The target is a polymerase nucleotidyl transferase domain-containing protein from Halobacteria.

Target sequence: MSEKSKQGINVCISLHPDSDERVFRLEAADDIARILVDAHDSEFTIRDLVNETGYSRSTVWRAVDFLANIGIAHVRETPQRNYVKIDPEHLQKDDPILAIAQSEYREPIRAFIRRVRSTLADEPAVDDLLGILVFGSVARGEADRKSDIDIFVIIDGDRTTARRRISQVAANLEEQPFDGDRYTFEPFVETPESATRAGEKLYEIFRGGITVYGTERFHEVRKKVMASER

Starting nanobody, numbered sequentially along the chain: DVQLVESGGGLVQAGGSLRLSCAASGFTFMDRIMYWGRQAPGKGREWVSGINPDSTSIAYASSVKGRFTISRDNAKNTLYLQMNNLKPEDTALYYCARRGPYIDGRRTYYWGQGTQVTVSS

The two are predicted to dock like this:
Amino acid sequence: MSEKSKQGINVCISLHPDSDERVFRLEAADDIARILVDAHDSEFTIRDLVNETGYSRSTVWRAVDFLANIGIAHVRETPQRNYVKIDPEHLQKDDPILAIAQSEYREPIRAFIRRVRSTLADEPAVDDLLGILVFGSVARGEADRKSDIDIFVIIDGDRTTARRRISQVAANLEEQPFDGDRYTFEPFVETPESATRAGEKLYEIFRGGITVYGTERFHEVRKKVMASER
Amino acid sequence: DVQLVESGGGLVQAGGSLRLSCAASGFTFMDRIMYWGRQAPGKGREWVSGINPDSTSIAYASSVKGRFTISRDNAKNTLYLQMNNLKPEDTALYYCARRGPYIDGRRTYYWGQGTQVTVSS
Repeated sequence: MSEKSKQGINVCISLHPDSDERVFRLEAADDIARILVDAHDSEFTIRDLVNETGYSRSTVWRAVDFLANIGIAHVRETPQRNYVKIDPEHLQKDDPILAIAQSEYREPIRAFIRRVRSTLADEPAVDDLLGILVFGSVARGEADRKSDIDIFVIIDGDRTTARRRISQVAANLEEQPFDGDRYTFEPFVETPESATRAGEKLYEIFRGGITVYGTERFHEVRKKVMASER
Repeated sequence: DVQLVESGGGLVQAGGSLRLSCAASGFTFMDRIMYWGRQAPGKGREWVSGINPDSTSIAYASSVKGRFTISRDNAKNTLYLQMNNLKPEDTALYYCARRGPYIDGRRTYYWGQGTQVTVSS
């Protein structure tokens, strides 16, 4: 398992402003990443990527090495050649916040994700943050200024402690303006076990919600909850 | 190499007290969440207590809350467990632990070898 992907953030490539050669190499990385994402079921050789992009072999090699080093690409080595594909852990690496239709909610939700991740990482009673999902009117694109941001959080650990800490995060963020506005958060906190026991109530939340932070274990919990309606 | 060495266990009568110590080396102790766990005979390992780096967040298992006190001395790279009002059911091998890497999506831990605590009636 790649440790690079457990935070669920998009990887951004920063262009170096001082060199045209560095810009061209970074542009090759962007082009190659797009090819790999668009054809996520396919493997490519270095020669394939040279042909698809038009960059030199050395430029393609450096771009592939860069993408592999930051965890976007996986290289499978054989005696004859190397095969490159998107790293399976990143197949859903679109910025999930962009699925929130009303753009004013995006930064408040990013702040919530950041604060919850840092708070729970320092909490001995919580082993892991498994996922965060936005539901309700914000998820439907129907929120107004009276709407709470309804957020569902799955953790591995002591639920009571997690609820207390996450409620403190929510309260602190309500005092912080985002582009001049303040937002109310309504967090709901469960574990895999308690989410499974909750049954039908959670089915509609998972069905209609937008996952804004996810792990493989969160997706497993979602599958179990969705299957319980069958 | 992460090394965790527990000491301070022993035989004590019910109602008595012990103080466990855990000497840590091979990592930056002051930056890490630390834990005590225990394993009673014939039972699985259970979490006892945890403490964050600056001691501002502390947690206890319900079975020991009010009787046990976790603490740390970051200058000495040492974790402590003060155990008061000990009961026979506290008899166990006590381990200190540090968080390890994720494996198969689950948090792992580095554990010490443990120190035995035996509480007689």

All structures and verdicts on binding here come from computation, with no experimental measurement behind them.

The first mutant, Asn52Glu in CDR2, is far inferior to the starting design by the score. The binder's Asn52 hydrogen-bonds to target Asp122 and rests against both that residue and Pro124, whereas the glutamate version has no reliable predicted pose. A neutral amide can donate a hydrogen bond to aspartate; a carboxylate in its place probably just repels it.

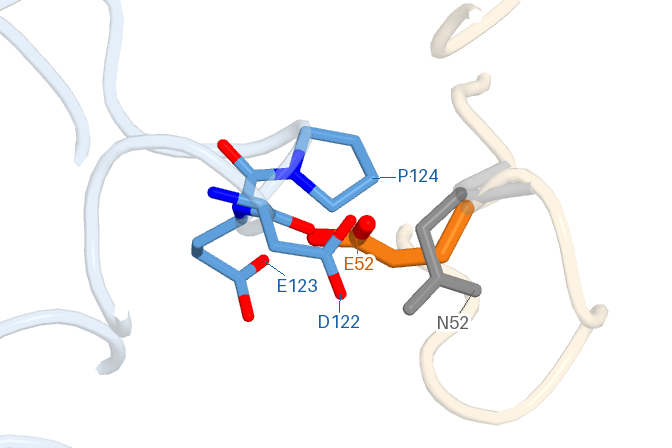
Asn52Glu laid onto the earlier pose, with the old side chain gray, the new one orange and target Asp122, Glu123 and Pro124 blue. The close-ups each come from a single predicted structure, whose polar contacts are dashed; only those that persist from model to model count as bonds in the text.

Gly50Leu, also in CDR2, scores as far inferior to the start, which remains the incumbent. Gly50 only grazes target Pro124, and with leucine the complex cannot be modelled with confidence. There may be no room for a large side chain so near the target's loop.

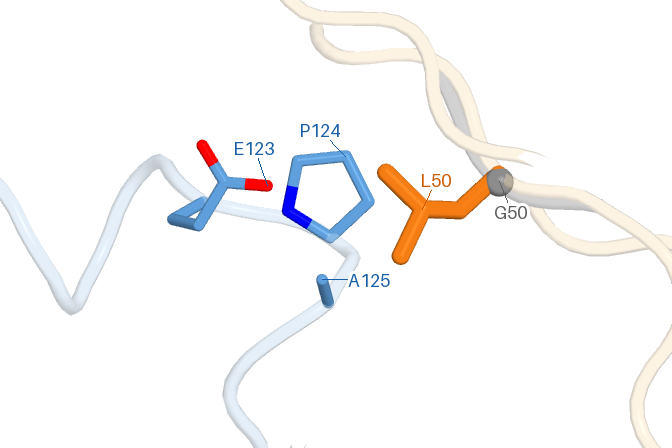
Gly50Leu laid onto the earlier pose, beside target Glu123, Pro124 and Ala125.

Ser57Gly is much inferior to the incumbent by the score. This CDR2 serine hydrogen-bonds to Glu123 in the target's loop and to Arg165 on a target helix. Glycine gives no dependable pose, plausibly because it removes the hydroxyl and loosens the backbone at once.

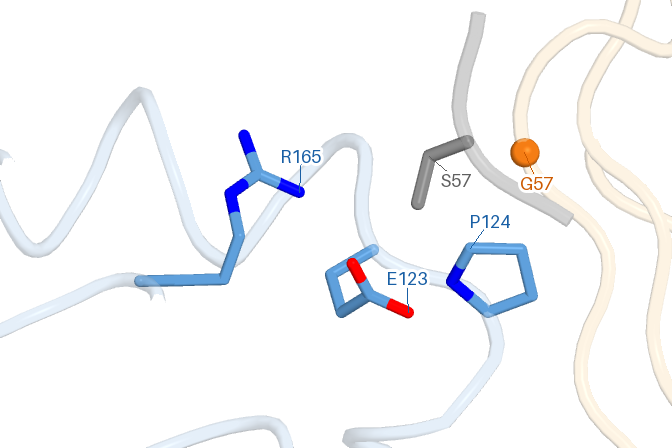
Ser57Gly with target Glu123, Pro124 and Arg165.

In CDR3, Arg99Lys comes out far inferior. The binder's Arg99 hydrogen-bonds to the target backbone at Ala121, Glu123 and Val126, where a helix gives way to a loop. Lysine keeps the charge, yet the mutant finds no convincing placement. The likely requirement is the broad guanidinium group, which can bridge backbone carbonyls that a compact amine cannot span.

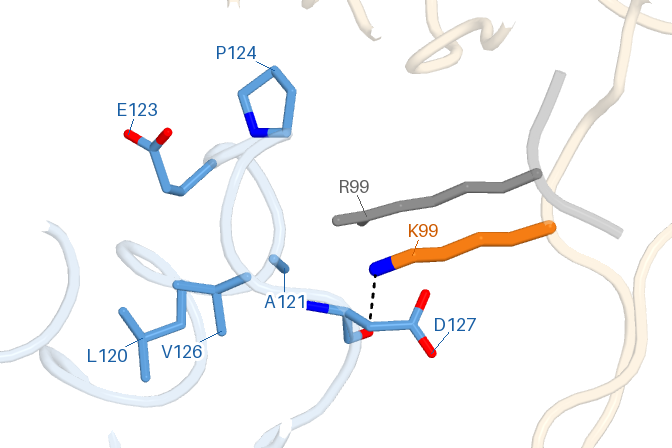
Arg99Lys with target residues including Ala121, Glu123, Val126 and Asp127.

Arg99Met is likewise far inferior by the score. Methionine is long and flexible, but its side chain cannot donate the hydrogen bonds that arginine makes to the target backbone, and no trustworthy pose emerges. Filling the space appears not to be enough.

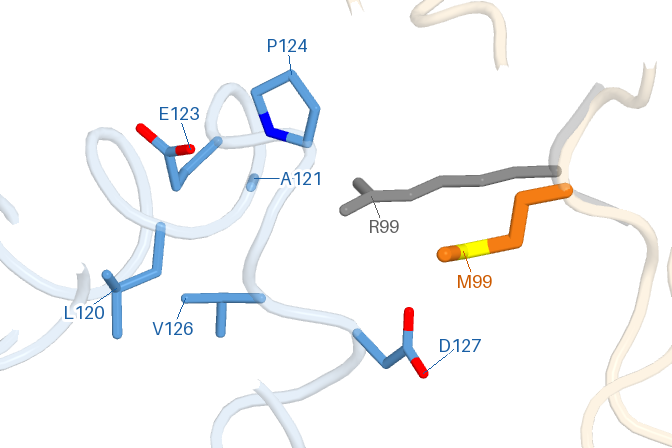
Arg99Met laid onto the earlier pose, near target Ala121, Glu123, Val126 and Asp127.

Tyr102Ile, in CDR3, is far superior by the score and becomes the incumbent. Tyrosine lies against Asp128 on a target strand and hydrogen-bonds to it, while isoleucine keeps only the packing. Meanwhile the binder's Arg107 gains a hydrogen bond to the backbone of target Asp127. The smaller side chain may let CDR3 settle along the strand, more than repaying the lost bond.

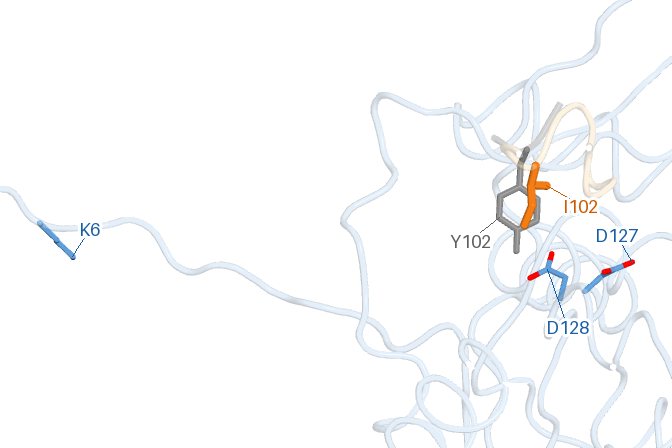
Tyr102Ile with target Lys6, Asp127 and Asp128.

Met34Ala in CDR1 scores about level with the incumbent and is not kept. Neither methionine nor alanine makes a persistent contact with the target, which fits the indifference to this mutation.

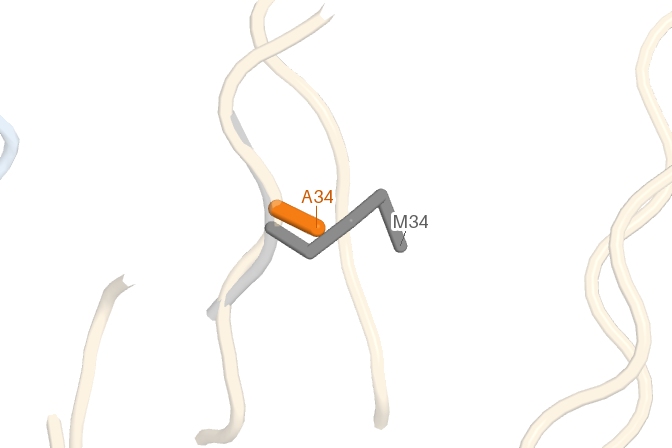
Met34Ala, with no target residue near enough to draw.

By the score, the CDR1 mutant Arg32Tyr is superior, and it is carried forward alongside Ile102. Neither the old nor the new side chain touches the target steadily, so the contacts do not explain the gain.

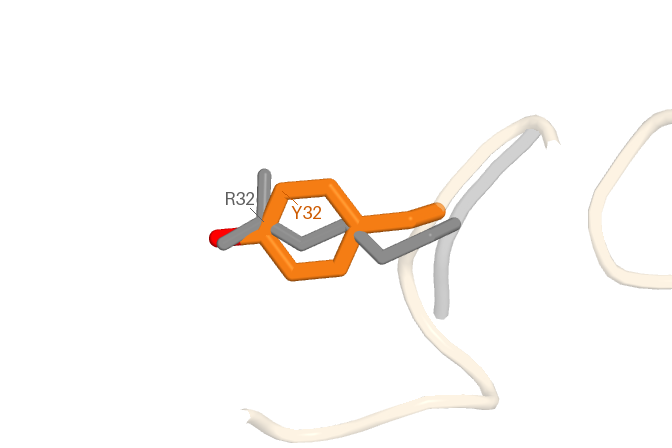
Arg32Tyr, with no target residue within drawing distance.

Arg99Lys, now made on the incumbent carrying Tyr32 and Ile102, is far inferior. Here the arginine has a salt bridge to target Asp127 as well as its hydrogen bonds to the backbone of Ala121, Glu123 and Val126. Lysine gives these up, instead leaning on Asp127 and bonding to its backbone, and the nanobody adopts a different pose. This suggests that arginine's hold on the loop helps set the orientation of the whole binder.

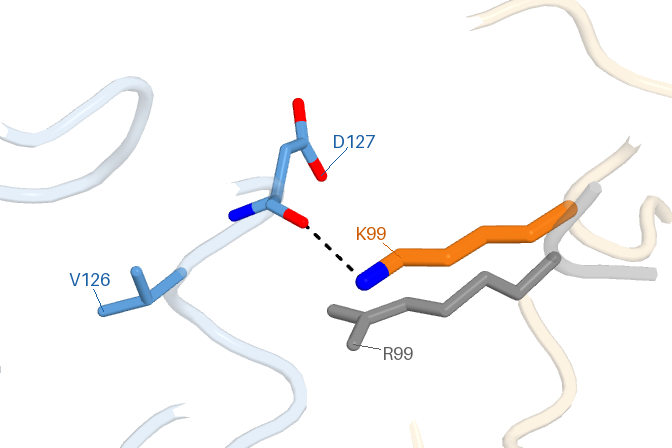
Arg99Lys with the old binder laid onto the new pose, beside target Val126 and Asp127.

Tyr35Gln leaves the score essentially unchanged, so the incumbent keeps its CDR1 tyrosine. Glutamine preserves the hydrogen bond to the backbone of target Pro124 but loses the ring's packing against that proline. The binder's Arg99 also trades its backbone bond at target Ala121 for one at Pro124. The aromatic ring seems dispensable when a suitable hydrogen-bond donor remains.

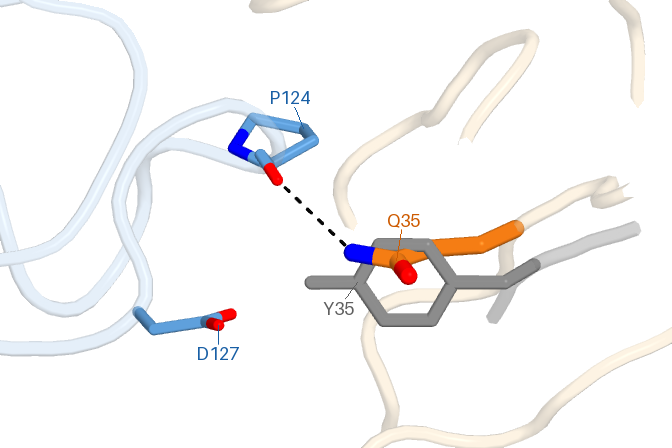
Tyr35Gln with target Pro124 and Asp127.

The score puts Ile102Arg far below the incumbent. Arginine still packs against target Asp128 and adds salt bridges to it and to target Glu77, which looks attractive on an acidic surface. However, the binder's Arg107 loses its hydrogen bond to the backbone of target Asp127. That bond is present with isoleucine at 102 and absent with both tyrosine and arginine, so a compact residue may matter chiefly for what it lets the rest of CDR3 do.

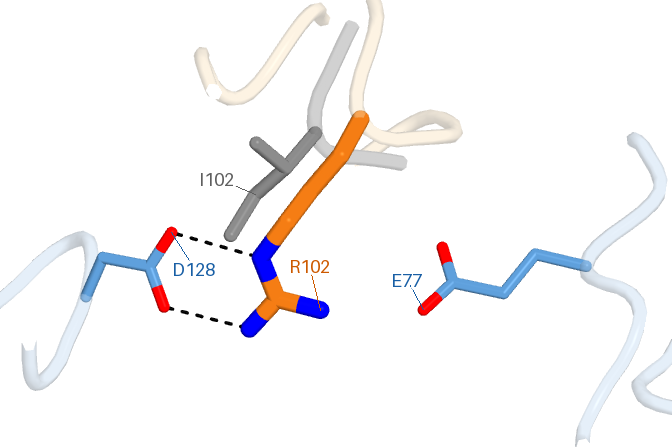
Ile102Arg with the old binder laid onto the new pose, beside target Glu77 and Asp128.

Tyr35Trp is inferior by the score. Like tyrosine, tryptophan sits against target Pro124 and bonds to its backbone, but the pose shifts. On the binder, Asn52 loses its packing with target Pro124, Ile102 comes off target Asp128, and Arg99 exchanges its backbone bond at target Glu123 for one at Asp127. New packing of binder Ile33 on target Glu123, and of binder Arg107 on target Asp128, apparently does not compensate. Since the smaller glutamine is tolerated, the bulk of the indole is the likely cause.

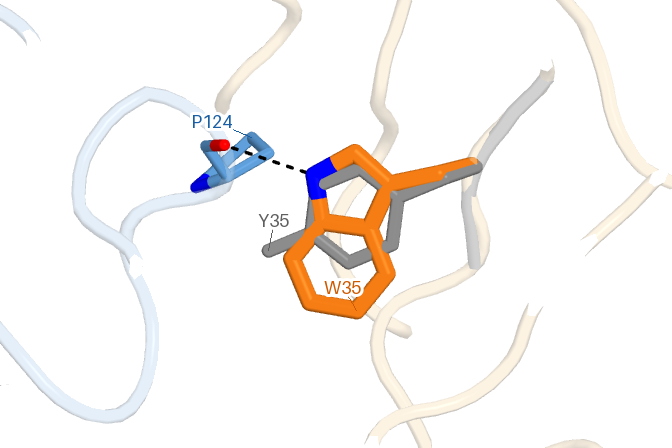
Tyr35Trp with the old binder laid onto the new pose, beside target Pro124.

With Arg106Tyr in CDR3, the design is superior by the score and takes over as incumbent. The binder's Arg106 lies against Arg217 on a target helix, bringing positive charges close together. Tyrosine retains the packing without the charge, and the pose shifts. Relief of repulsion is the simplest reading, and an aromatic ring is generally a good neighbor for a guanidinium group.

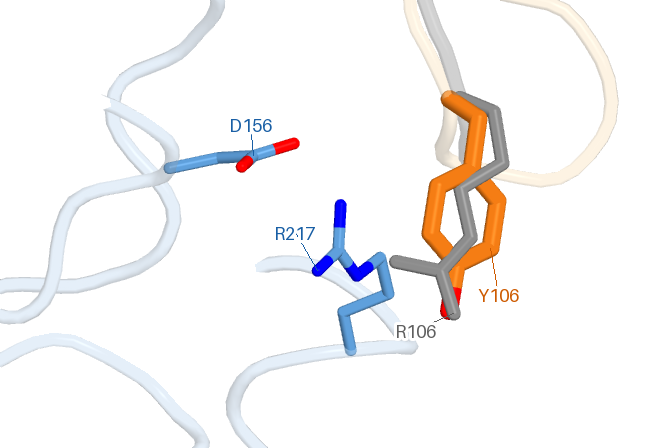
Arg106Tyr with target Asp156 and Arg217.

Ile33Asn in CDR1 proves far inferior. The isoleucine presses against target Asp122 and Pro124, and with asparagine the binder's placement becomes uncertain. A proline ring offers a nonpolar surface, which a small polar amide probably covers poorly.

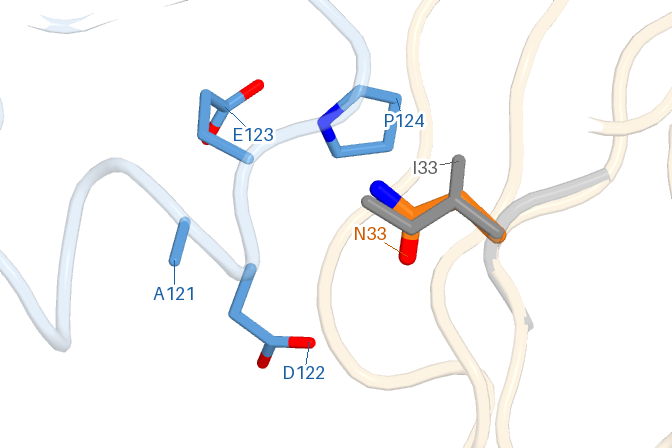
Ile33Asn laid onto the earlier pose, beside target Ala121, Asp122, Glu123 and Pro124.

Ser57Gln is inferior by a wide margin. In this incumbent the serine hydrogen-bonds to target Glu123. Glutamine loses that bond and, in a shifted pose, packs against target Pro124 and Arg165 and hydrogen-bonds to the latter. Taken with the glycine mutant, this points to a need for a short polar side chain with the reach to meet Glu123.

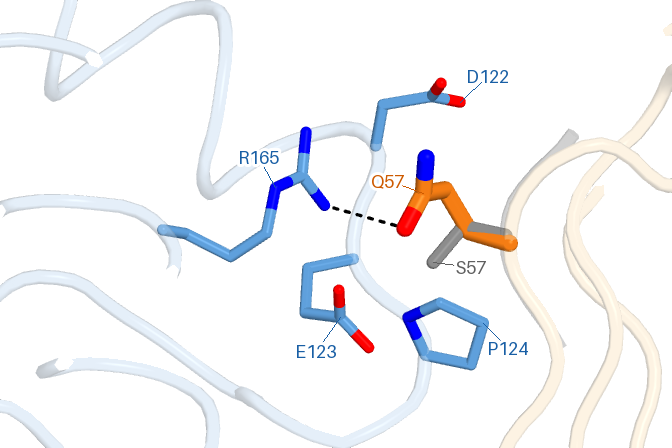
Ser57Gln with target Asp122, Glu123, Pro124 and Arg165.

Arg107Tyr, in CDR3, scores as greatly inferior. Arg107 rests on target Asp127 and bonds to its backbone, while the tyrosine mutant has no well-defined pose. The substitution that helps at neighboring position 106 thus hurts here, presumably because this arginine faces an acidic strand and the other faced a positive charge.

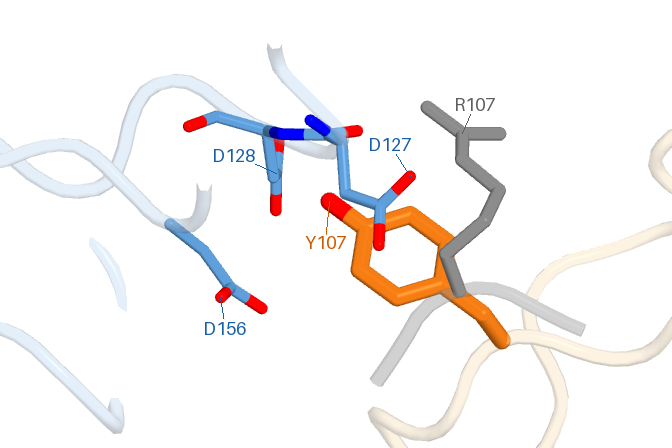
Arg107Tyr laid onto the earlier pose, near target Asp127, Asp128 and Asp156.

Asn52Pro is far inferior to the incumbent by the score. Asparagine's hydrogen bond to target Asp122 and its packing on Asp122 and Pro124 vanish, and proline makes no lasting contact of its own. The pose shifts, and binder Arg99 loses its bond to the backbone of target Ala121. Binder Asp54 is no longer close to the like charge of target Asp122, but any relief seems outweighed. Neither proline nor glutamate offers a side-chain donor, which may be their shared weakness here.

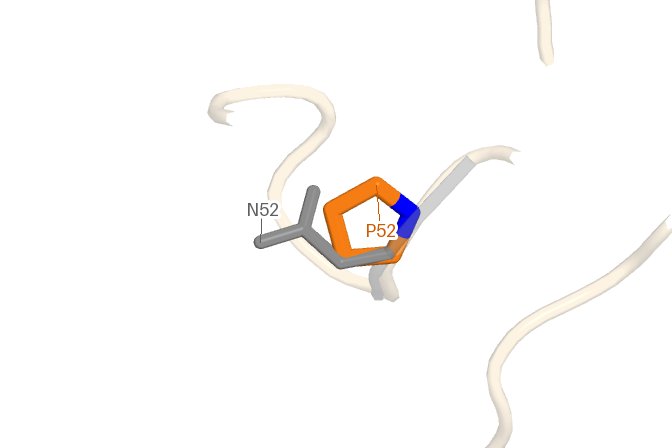
Asn52Pro with the old binder laid onto the new pose and no target residue near enough to draw.

The best design of the series carries Arg32Tyr, Tyr102Ile and Arg106Tyr. It is far superior to the start by the score, and its interface is predicted with confidence.

Its sequence: DVQLVESGGGLVQAGGSLRLSCAASGFTFMDYIMYWGRQAPGKGREWVSGINPDSTSIAYASSVKGRFTISRDNAKNTLYLQMNNLKPEDTALYYCARRGPIIDGYRTYYWGQGTQVTVSS

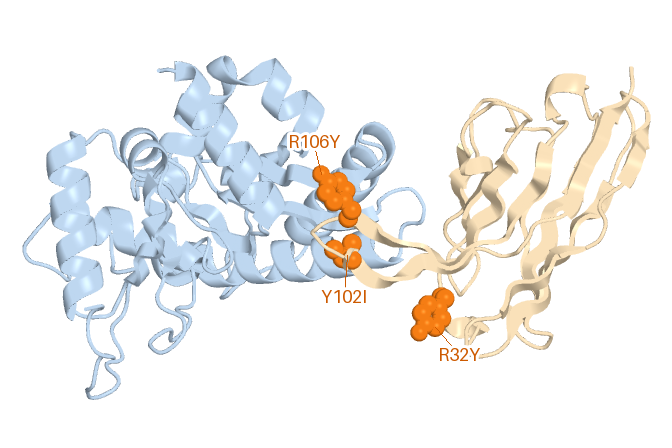
The whole final complex, with the target pale blue, the binder pale orange and the side chains that differ from the start as orange spheres.

The predictions favor a binder that grips the target from Ala121 to Asp128, a stretch running from helix through loop to strand. Although this surface is acidic, much of the modelled recognition is of its backbone. Binder position 99 needs arginine to bond to the backbone of target Ala121, Glu123 and Val126, and position 107 favors arginine against target Asp127, which binder Tyr109 also hydrogen-bonds. Around target Asp122 to Pro124, the preferred binder residues are a nonpolar isoleucine at 33, a donor such as tyrosine or glutamine at 35, glycine at 50, asparagine at 52 and serine at 57. A compact hydrophobic residue at 102 suits target Asp128, and a neutral aromatic at 106 suits target Arg217. Tyrosine is preferred to arginine at binder position 32 for reasons the contacts do not show.

The predictions disfavor extra bulk at binder positions 35, 50 and 57, loss of the hydrogen-bonding groups at 52, 57 and 99, an acid at 52 and a positive charge facing target Arg217. Nor is opposite charge enough: lysine cannot stand in for Arg99, and new salt bridges from position 102 appear a poor trade for Arg107's hold on the target backbone.